Review of a nanobody designed against a bacterial Sel1 repeat family protein

The target was a bacterial protein of the Sel1 repeat family, possibly a single domain of it, and the binder was a 121-residue nanobody.

Target sequence: MTEDDFLKTMDGDAPPSEWSLPLQALWWDGKGDWEKAHSCAQDASDSDGSWVHAYLHRVEGDLGNAGYWYRRAGKPAHSGALQQEWREIVGHLLAQS

Starting nanobody: QVQLVESGGGLVQAGGSLRLSCTASGYISSITLVAWYRQAPGKERELVAAIGRRGKTSYADSVKGRFTISRDNTKNTVSLQMDSLKPEDTAVYYCNADRWIYGTGPGDSFWGQGTQVTVSS

A model of the two together, with the target as the first chain:
Amino acid sequence: MTEDDFLKTMDGDAPPSEWSLPLQALWWDGKGDWEKAHSCAQDASDSDGSWVHAYLHRVEGDLGNAGYWYRRAGKPAHSGALQQEWREIVGHLLAQS
Amino acid sequence: QVQLVESGGGLVQAGGSLRLSCTASGYISSITLVAWYRQAPGKERELVAAIGRRGKTSYADSVKGRFTISRDNTKNTVSLQMDSLKPEDTAVYYCNADRWIYGTGPGDSFWGQGTQVTVSS
Repeated sequence: MTEDDFLKTMDGDAPPSEWSLPLQALWWDGKGDWEKAHSCAQDASDSDGSWVHAYLHRVEGDLGNAGYWYRRAGKPAHSGALQQEWREIVGHLLAQS
Repeated sequence: QVQLVESGGGLVQAGGSLRLSCTASGYISSITLVAWYRQAPGKERELVAAIGRRGKTSYADSVKGRFTISRDNTKNTVSLQMDSLKPEDTAVYYCNADRWIYGTGPGDSFWGQGTQVTVSS
């Protein structure tokens, strides 16, 4: 599935339930529903979930908490545009499927 | 088109205060993260303070307790109150904002033109 295909799914009301939790989180973030995005990332137990969780704390402006989750993901803290990081994570997750 | 207009810079003596403003104009559906950066001559641009759309704030260690970021969504304005200014705070200050486009993921990122802050000893 391409990034364009992923973006087209946002015409719907919910992400496919068979997607990984980190990917579902970025789908909800793309719809503007931070609470549901955060819930999905919080329920994910892997490093991809931690990366999305860090990103979501950047979205809300809590850079200290974002730092904690970057460390859990094994990544340096991201300081670039939110769009750049969102596309990086989406590209990473889509390459795994 | 989205434009960010910064204001409030100038010359101030050490220990003084300045208030920077960053006002977004044009087509604004939703602004998410707004951050102030600064860059002194010969140095890399550094994050100073950030505020998210939910109102959470973060600060560089060098400015904690002296700078306060706030946002007024009714005026599409983010402000940086800078108190107890030091010569080390001298820099060009830039506003950066990420625009959100619902249903398409995060939108573009925008920068202001910069405003000079000079703190004399």

The site was largely helical. It included the target's L7 and M10, a stretch from D29 to E35, another from R58 to G64, and a patch around L82, Q83 and W86. In the starting design, CDR2 lay along the target's E35 and E60 to L63, while CDR3 reached from D29, G30 and G32 across to L82, Q83 and W86. L33 of CDR1 and the framework residues Y37 and L47 also made contact.

Residues are numbered sequentially along each chain, not by an antibody scheme. All structures and binding outcomes here were computed, not measured. Each variant was made from, and compared with, the best design up to that point, called the parent sequence.

Variant 1. Basically, T32P pushed predicted binding downward. T32, in CDR1, had only grazed the target's L82, and the proline variant could not be placed reliably on the target. With so little direct contact at stake, the cost may have come from proline restricting the loop's backbone. The starting design remained the parent sequence.

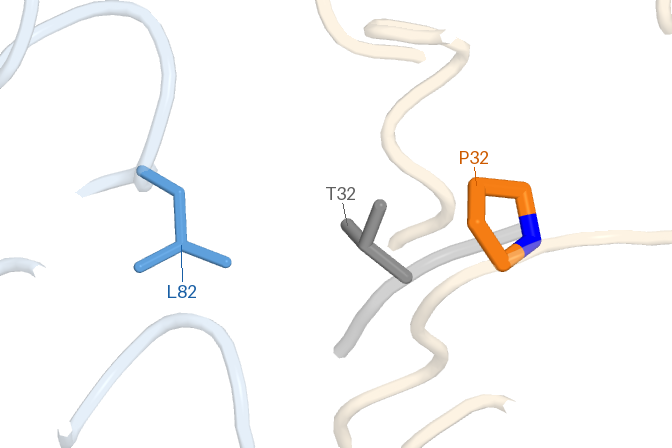
T32P beside the target's L82, with the old side chain in gray, the new one in orange and target residues in blue. Each close-up shows one of several predicted models, with close polar atoms joined by dashes; the description keeps to bonds found in a majority of the models.

Variant 2. The predicted consequence of G52T was weakened binding. This CDR2 glycine had lain in light contact with the target's V59, E60 and G61, and threonine left the binding mode uncertain. A branched side chain probably needed room that this close approach did not offer.

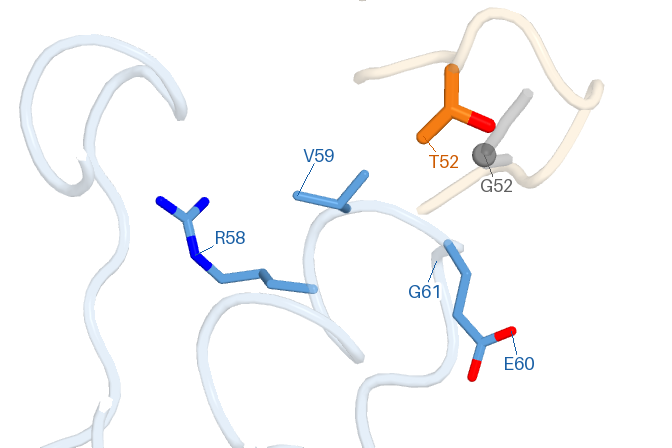
G52T with the target's R58, V59, E60 and G61.

Variant 3. G103D was flagged for a drop in predicted affinity. G103, in CDR3, had formed a backbone-to-backbone hydrogen bond with the target's G30, and no dependable pose emerged with aspartate. Glycine permits close approaches and unusual backbone angles, either of which this bond may have required.

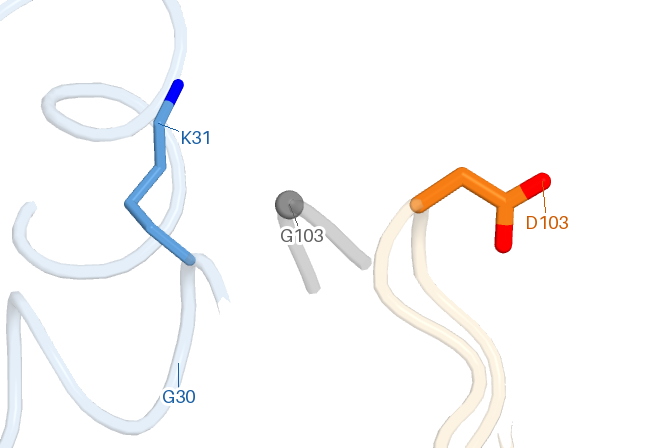
G103D, laid onto the earlier design's pose, with the target's G30 and K31.

Variant 4. Our model suggested that L33R hindered recognition of the target. The CDR1 leucine had rested against the target's L82, whereas the arginine variant had no well-defined placement. A long, charged side chain was presumably a poor replacement in a contact between hydrophobic residues.

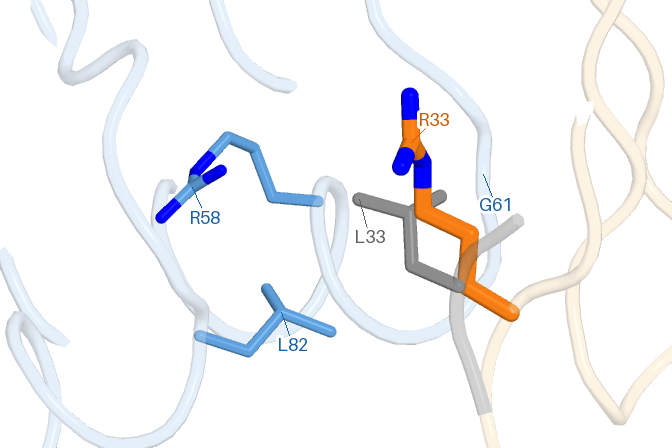
L33R with the target's R58, G61 and L82.

Variant 5. Introduced into the binder, G105P compromised the predicted affinity. G105, in CDR3, had brushed the target's M10, G30 and W86, and with proline the complex could not be modelled with confidence. The loop may have needed glycine's small size or flexibility here. The parent sequence was still the starting design.

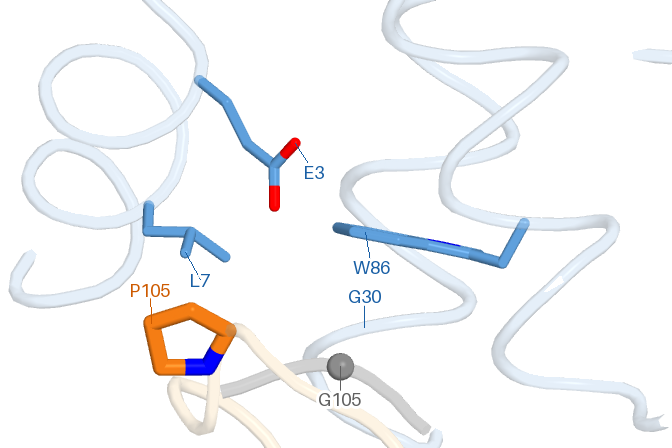
G105P, laid onto the earlier design's pose, with the target's E3, L7, G30 and W86.

Variant 6. The D108E variant's predicted affinity was much higher than that of the parent sequence. Aspartate and glutamate alike made only marginal contact with the target's Q83, so the residue's own contacts did not explain the gain. Elsewhere in CDR3, T104 now packed against the target's L7 and P106 against its L82, while the binder's K56 lost its salt bridge to D62. The longer side chain may have let the loop settle better onto hydrophobic surface. D108E was carried forward in the new parent sequence.

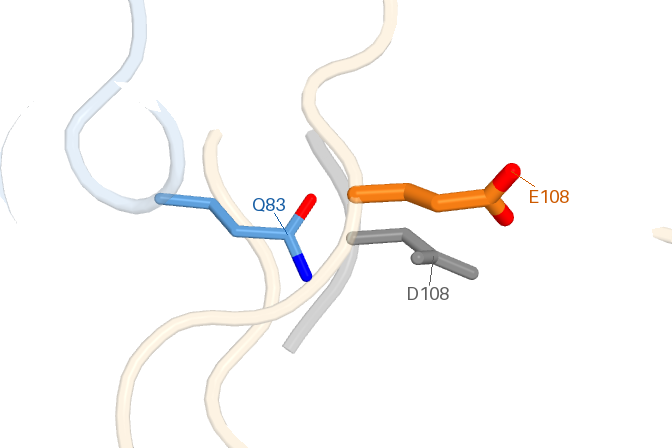
D108E beside the target's Q83.

Variant 7. P106V pushed predicted binding sharply downward. The CDR3 proline had nestled against the target's Y55, L82, Q83 and W86, but valine kept only a glancing contact with Q83, and the binder's T104 came away from L7. New contacts from the binder's T32 to V59 and L82, and a hydrogen bond from its R53 to the backbone of G32, did not compensate. The proline ring probably both fitted this patch and shaped the loop.

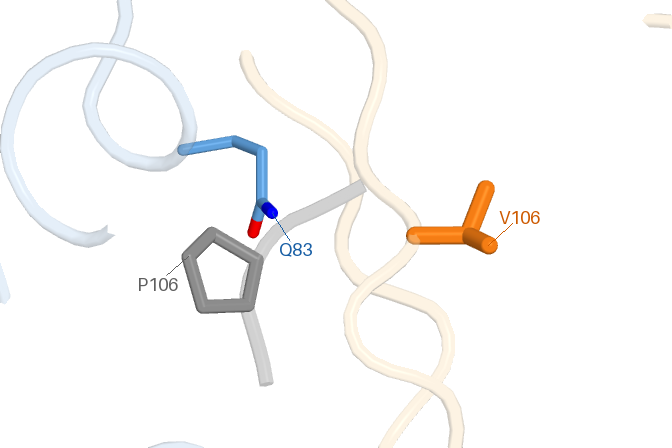
P106V beside the target's Q83, with the old binder laid onto the new pose.

Variant 8. The computed consequence of G107S was greatly weakened binding. In the parent sequence this CDR3 glycine only skimmed the target's Q83, yet serine left no trustworthy pose. That contact was too slight to explain the loss, which may have reflected a need for glycine in the backbone next to P106.

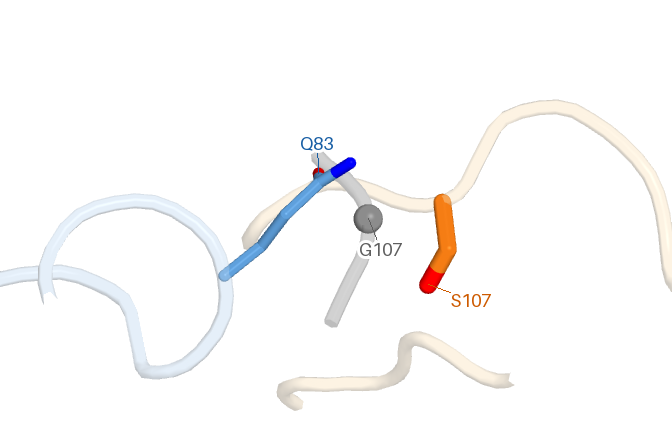
G107S beside the target's Q83.

Variant 9. G105K registered a large fall in predicted affinity. G105 now had only a faint contact with the target's G30, and the lysine variant could not be positioned reliably. Since rigid proline and flexible lysine both fared poorly, the likely common cause was the loss of glycine itself.

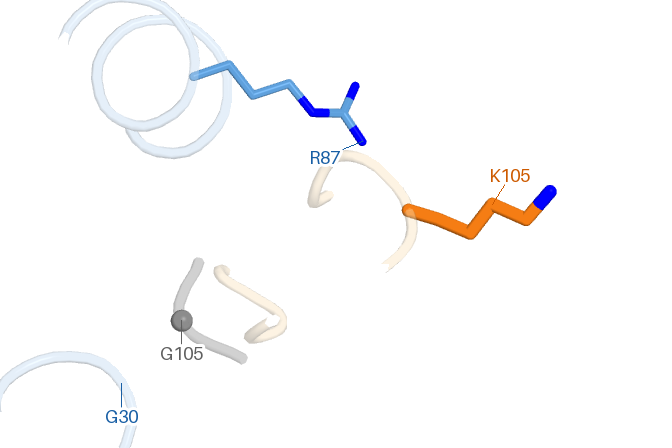
G105K, laid onto the earlier design's pose, with the target's G30 and R87.

Variant 10. Our model suggested that P106I strongly hindered recognition of the target. Like valine, isoleucine gave up proline's packing against Y55, L82, Q83 and W86 for a light touch on Q83. The binder also lost packing from T104 to L7, R54 to E60 and K56 to G61. It gained packing from T32 to L82 and W100 to Q83, and recovered the salt bridge from K56 to D62, but these did not make up the difference. Hydrophobicity alone seemed unable to replace the ring.

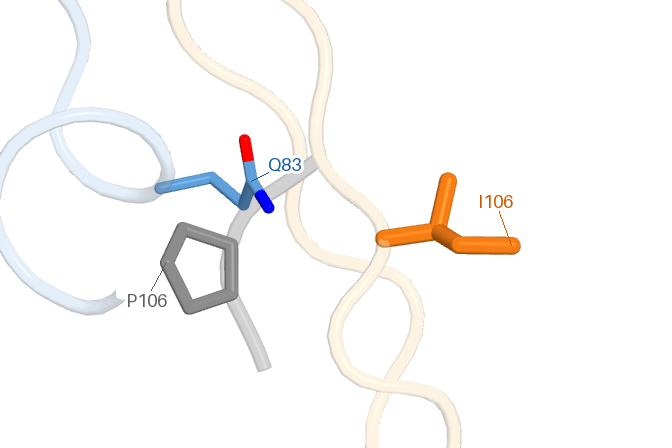
P106I beside the target's Q83, with the old binder laid onto the new pose.

Variant 11. Introduced into the binder, R99E greatly improved the predicted affinity. Neither arginine nor glutamate at this CDR3 position made any consistent contact with the target, so the contacts offered no explanation. The charge reversal might have acted on the loop's own conformation. The parent sequence now carried R99E/D108E.

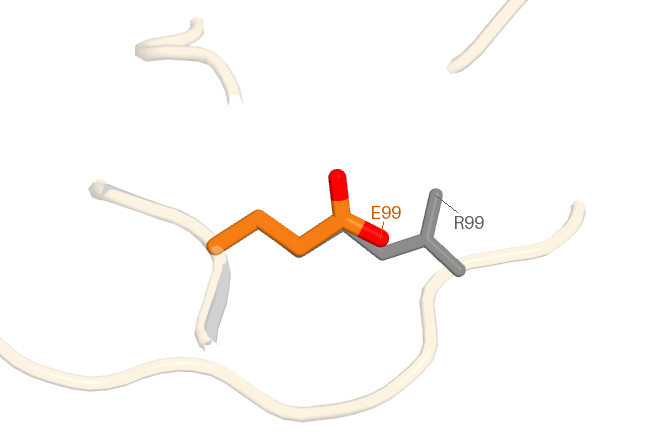
R99E, with no target residue close enough to be drawn.

Variant 12. The T104I variant's predicted affinity was about the same as that of the parent sequence. Threonine, in CDR3, had packed against the target's L7, while isoleucine made only loose contact with L7, G30 and W86. Its greater hydrophobicity may have offset a less snug fit. The mutation was not kept.

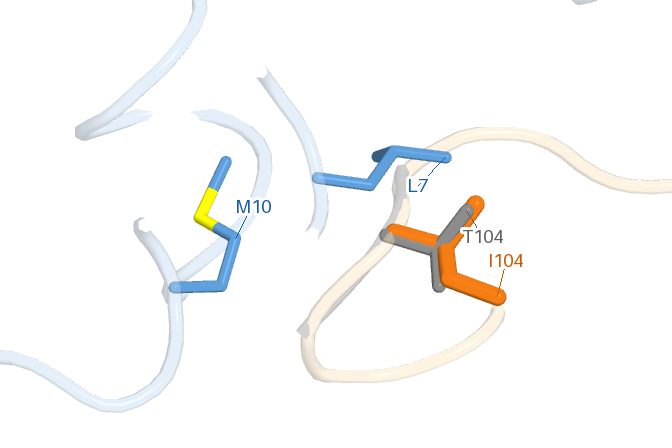
T104I with the target's L7 and M10.

Variant 13. S58K pushed predicted binding downward. The CDR2 serine had hydrogen-bonded to the backbone of the target's G61 and L63 and packed against L63. Lysine retained that packing but lost the hydrogen bonds, and the binder's A50 no longer rested on L63. A short side chain with a hydroxyl seemed better suited to this exposed backbone.

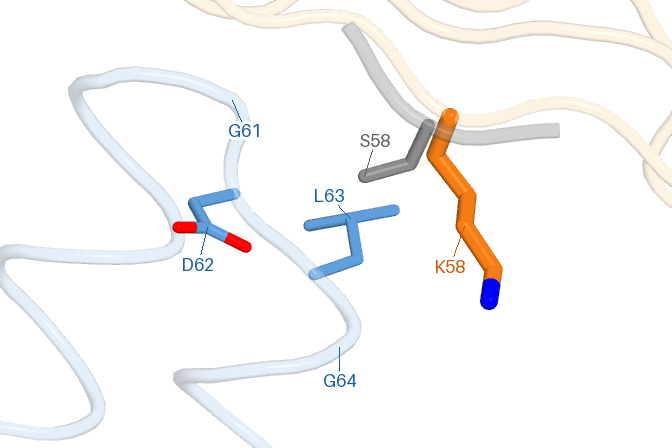
S58K with the target's G61, D62, L63 and G64.

Variant 14. The predicted consequence of T57H was essentially preserved binding. Both residues at this CDR2 position only grazed the target's G61. The binder's Y37 gained a hydrogen bond to the backbone of S79, and its K56 a salt bridge to E60, while R53 lost its backbone hydrogen bond to V59 and K56 its packing on G61. These shifts may have roughly cancelled, and the parent sequence kept threonine.

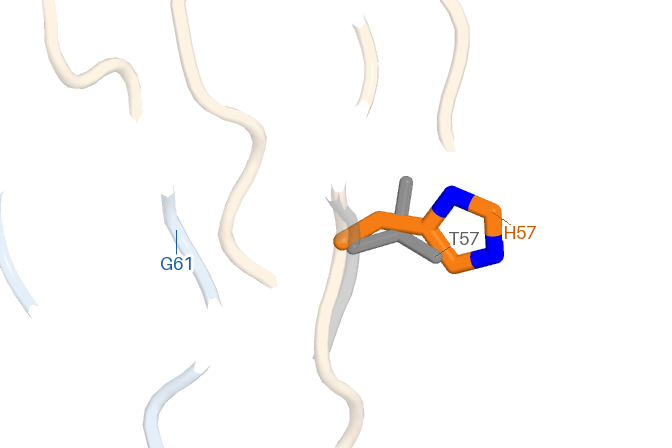
T57H beside the target's G61.

Variant 15. W100N was flagged for a steep drop in predicted affinity. The CDR3 tryptophan lay only lightly against the target's D29, G30 and G32 in the parent sequence, although it had packed against them in the starting design. With asparagine, no reliable pose was found. The large ring may have supported the loop or covered this glycine-rich surface in a way a small polar residue could not.

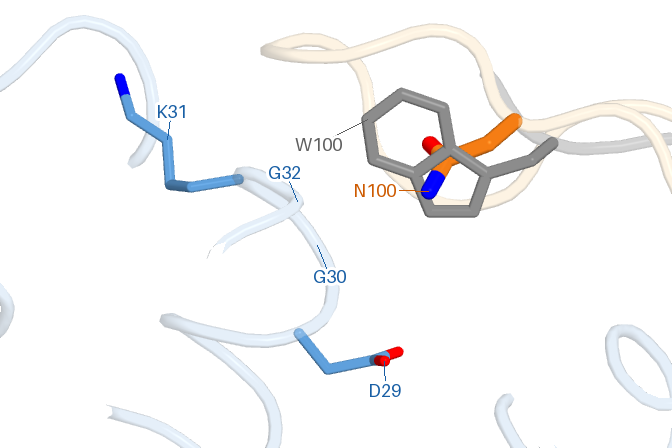
W100N with the target's D29, G30, K31 and G32.

Variant 16. Our model suggested that G52M severely hindered recognition of the target. G52 still sat lightly against the target's V59, E60 and G61, and methionine, like threonine, left the placement unresolved. That both a branched polar residue and a flexible hydrophobic one did poorly suggested little room for a side chain.

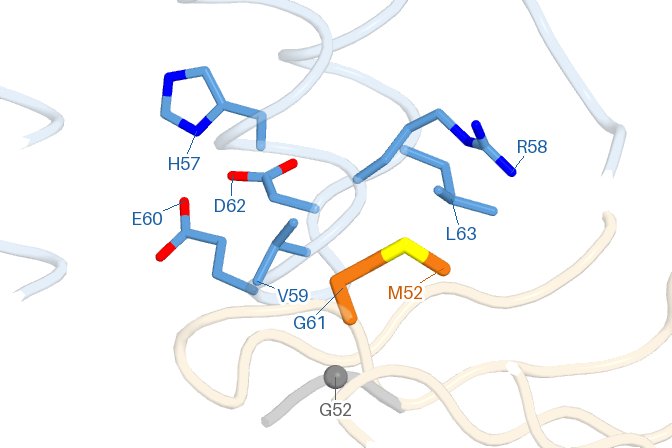
G52M, laid onto the earlier design's pose, with the target's H57 through L63.

The best design overall was R99E/D108E. Its predicted binding was far better than that of the starting design, and its interface was modelled with confidence.

Final sequence: QVQLVESGGGLVQAGGSLRLSCTASGYISSITLVAWYRQAPGKERELVAAIGRRGKTSYADSVKGRFTISRDNTKNTVSLQMDSLKPEDTAVYYCNADEWIYGTGPGESFWGQGTQVTVSS

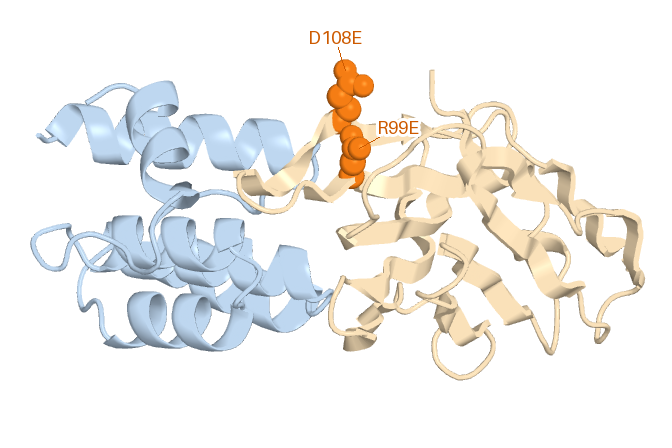
The final complex, with the target in pale blue, the binder in pale orange and the side chains that differ from the start as orange spheres.

The predictions favored a binder that paired hydrophobic packing with close backbone contacts. Proline at binder position 106 covered the target's L82, Q83 and W86. The binder's L33 and D98 also packed against L82, with D98 hydrogen-bonding to its backbone. G103 bonded to the backbone of the target's G30, and Y102, T104 and S109 rested on K31, L7 and A81, respectively. In CDR2, the small S58 bonded to the backbone of the target's G61 and L63, and A50 packed against L63. R53 and R54 supplied positive charge for the target's D29, E35 and E60, while K56 lay along E60 to D62. Of these residues, A50, R53, R54, K56, D98, Y102 and S109 were never varied, so their roles rest on the modelled structure alone.

The predictions also favored glutamate at binder positions 99 and 108, though neither made a substantial contact, along with glycine at 52, 103, 105 and 107 and tryptophan at 100. Isoleucine at 104 and histidine at 57 were tolerated without gain. The changes they argued against were replacing those glycines, exchanging P106 for a branched hydrophobic residue, shrinking W100 to asparagine, putting proline at 32, and placing a long, positively charged side chain at 33 or 58.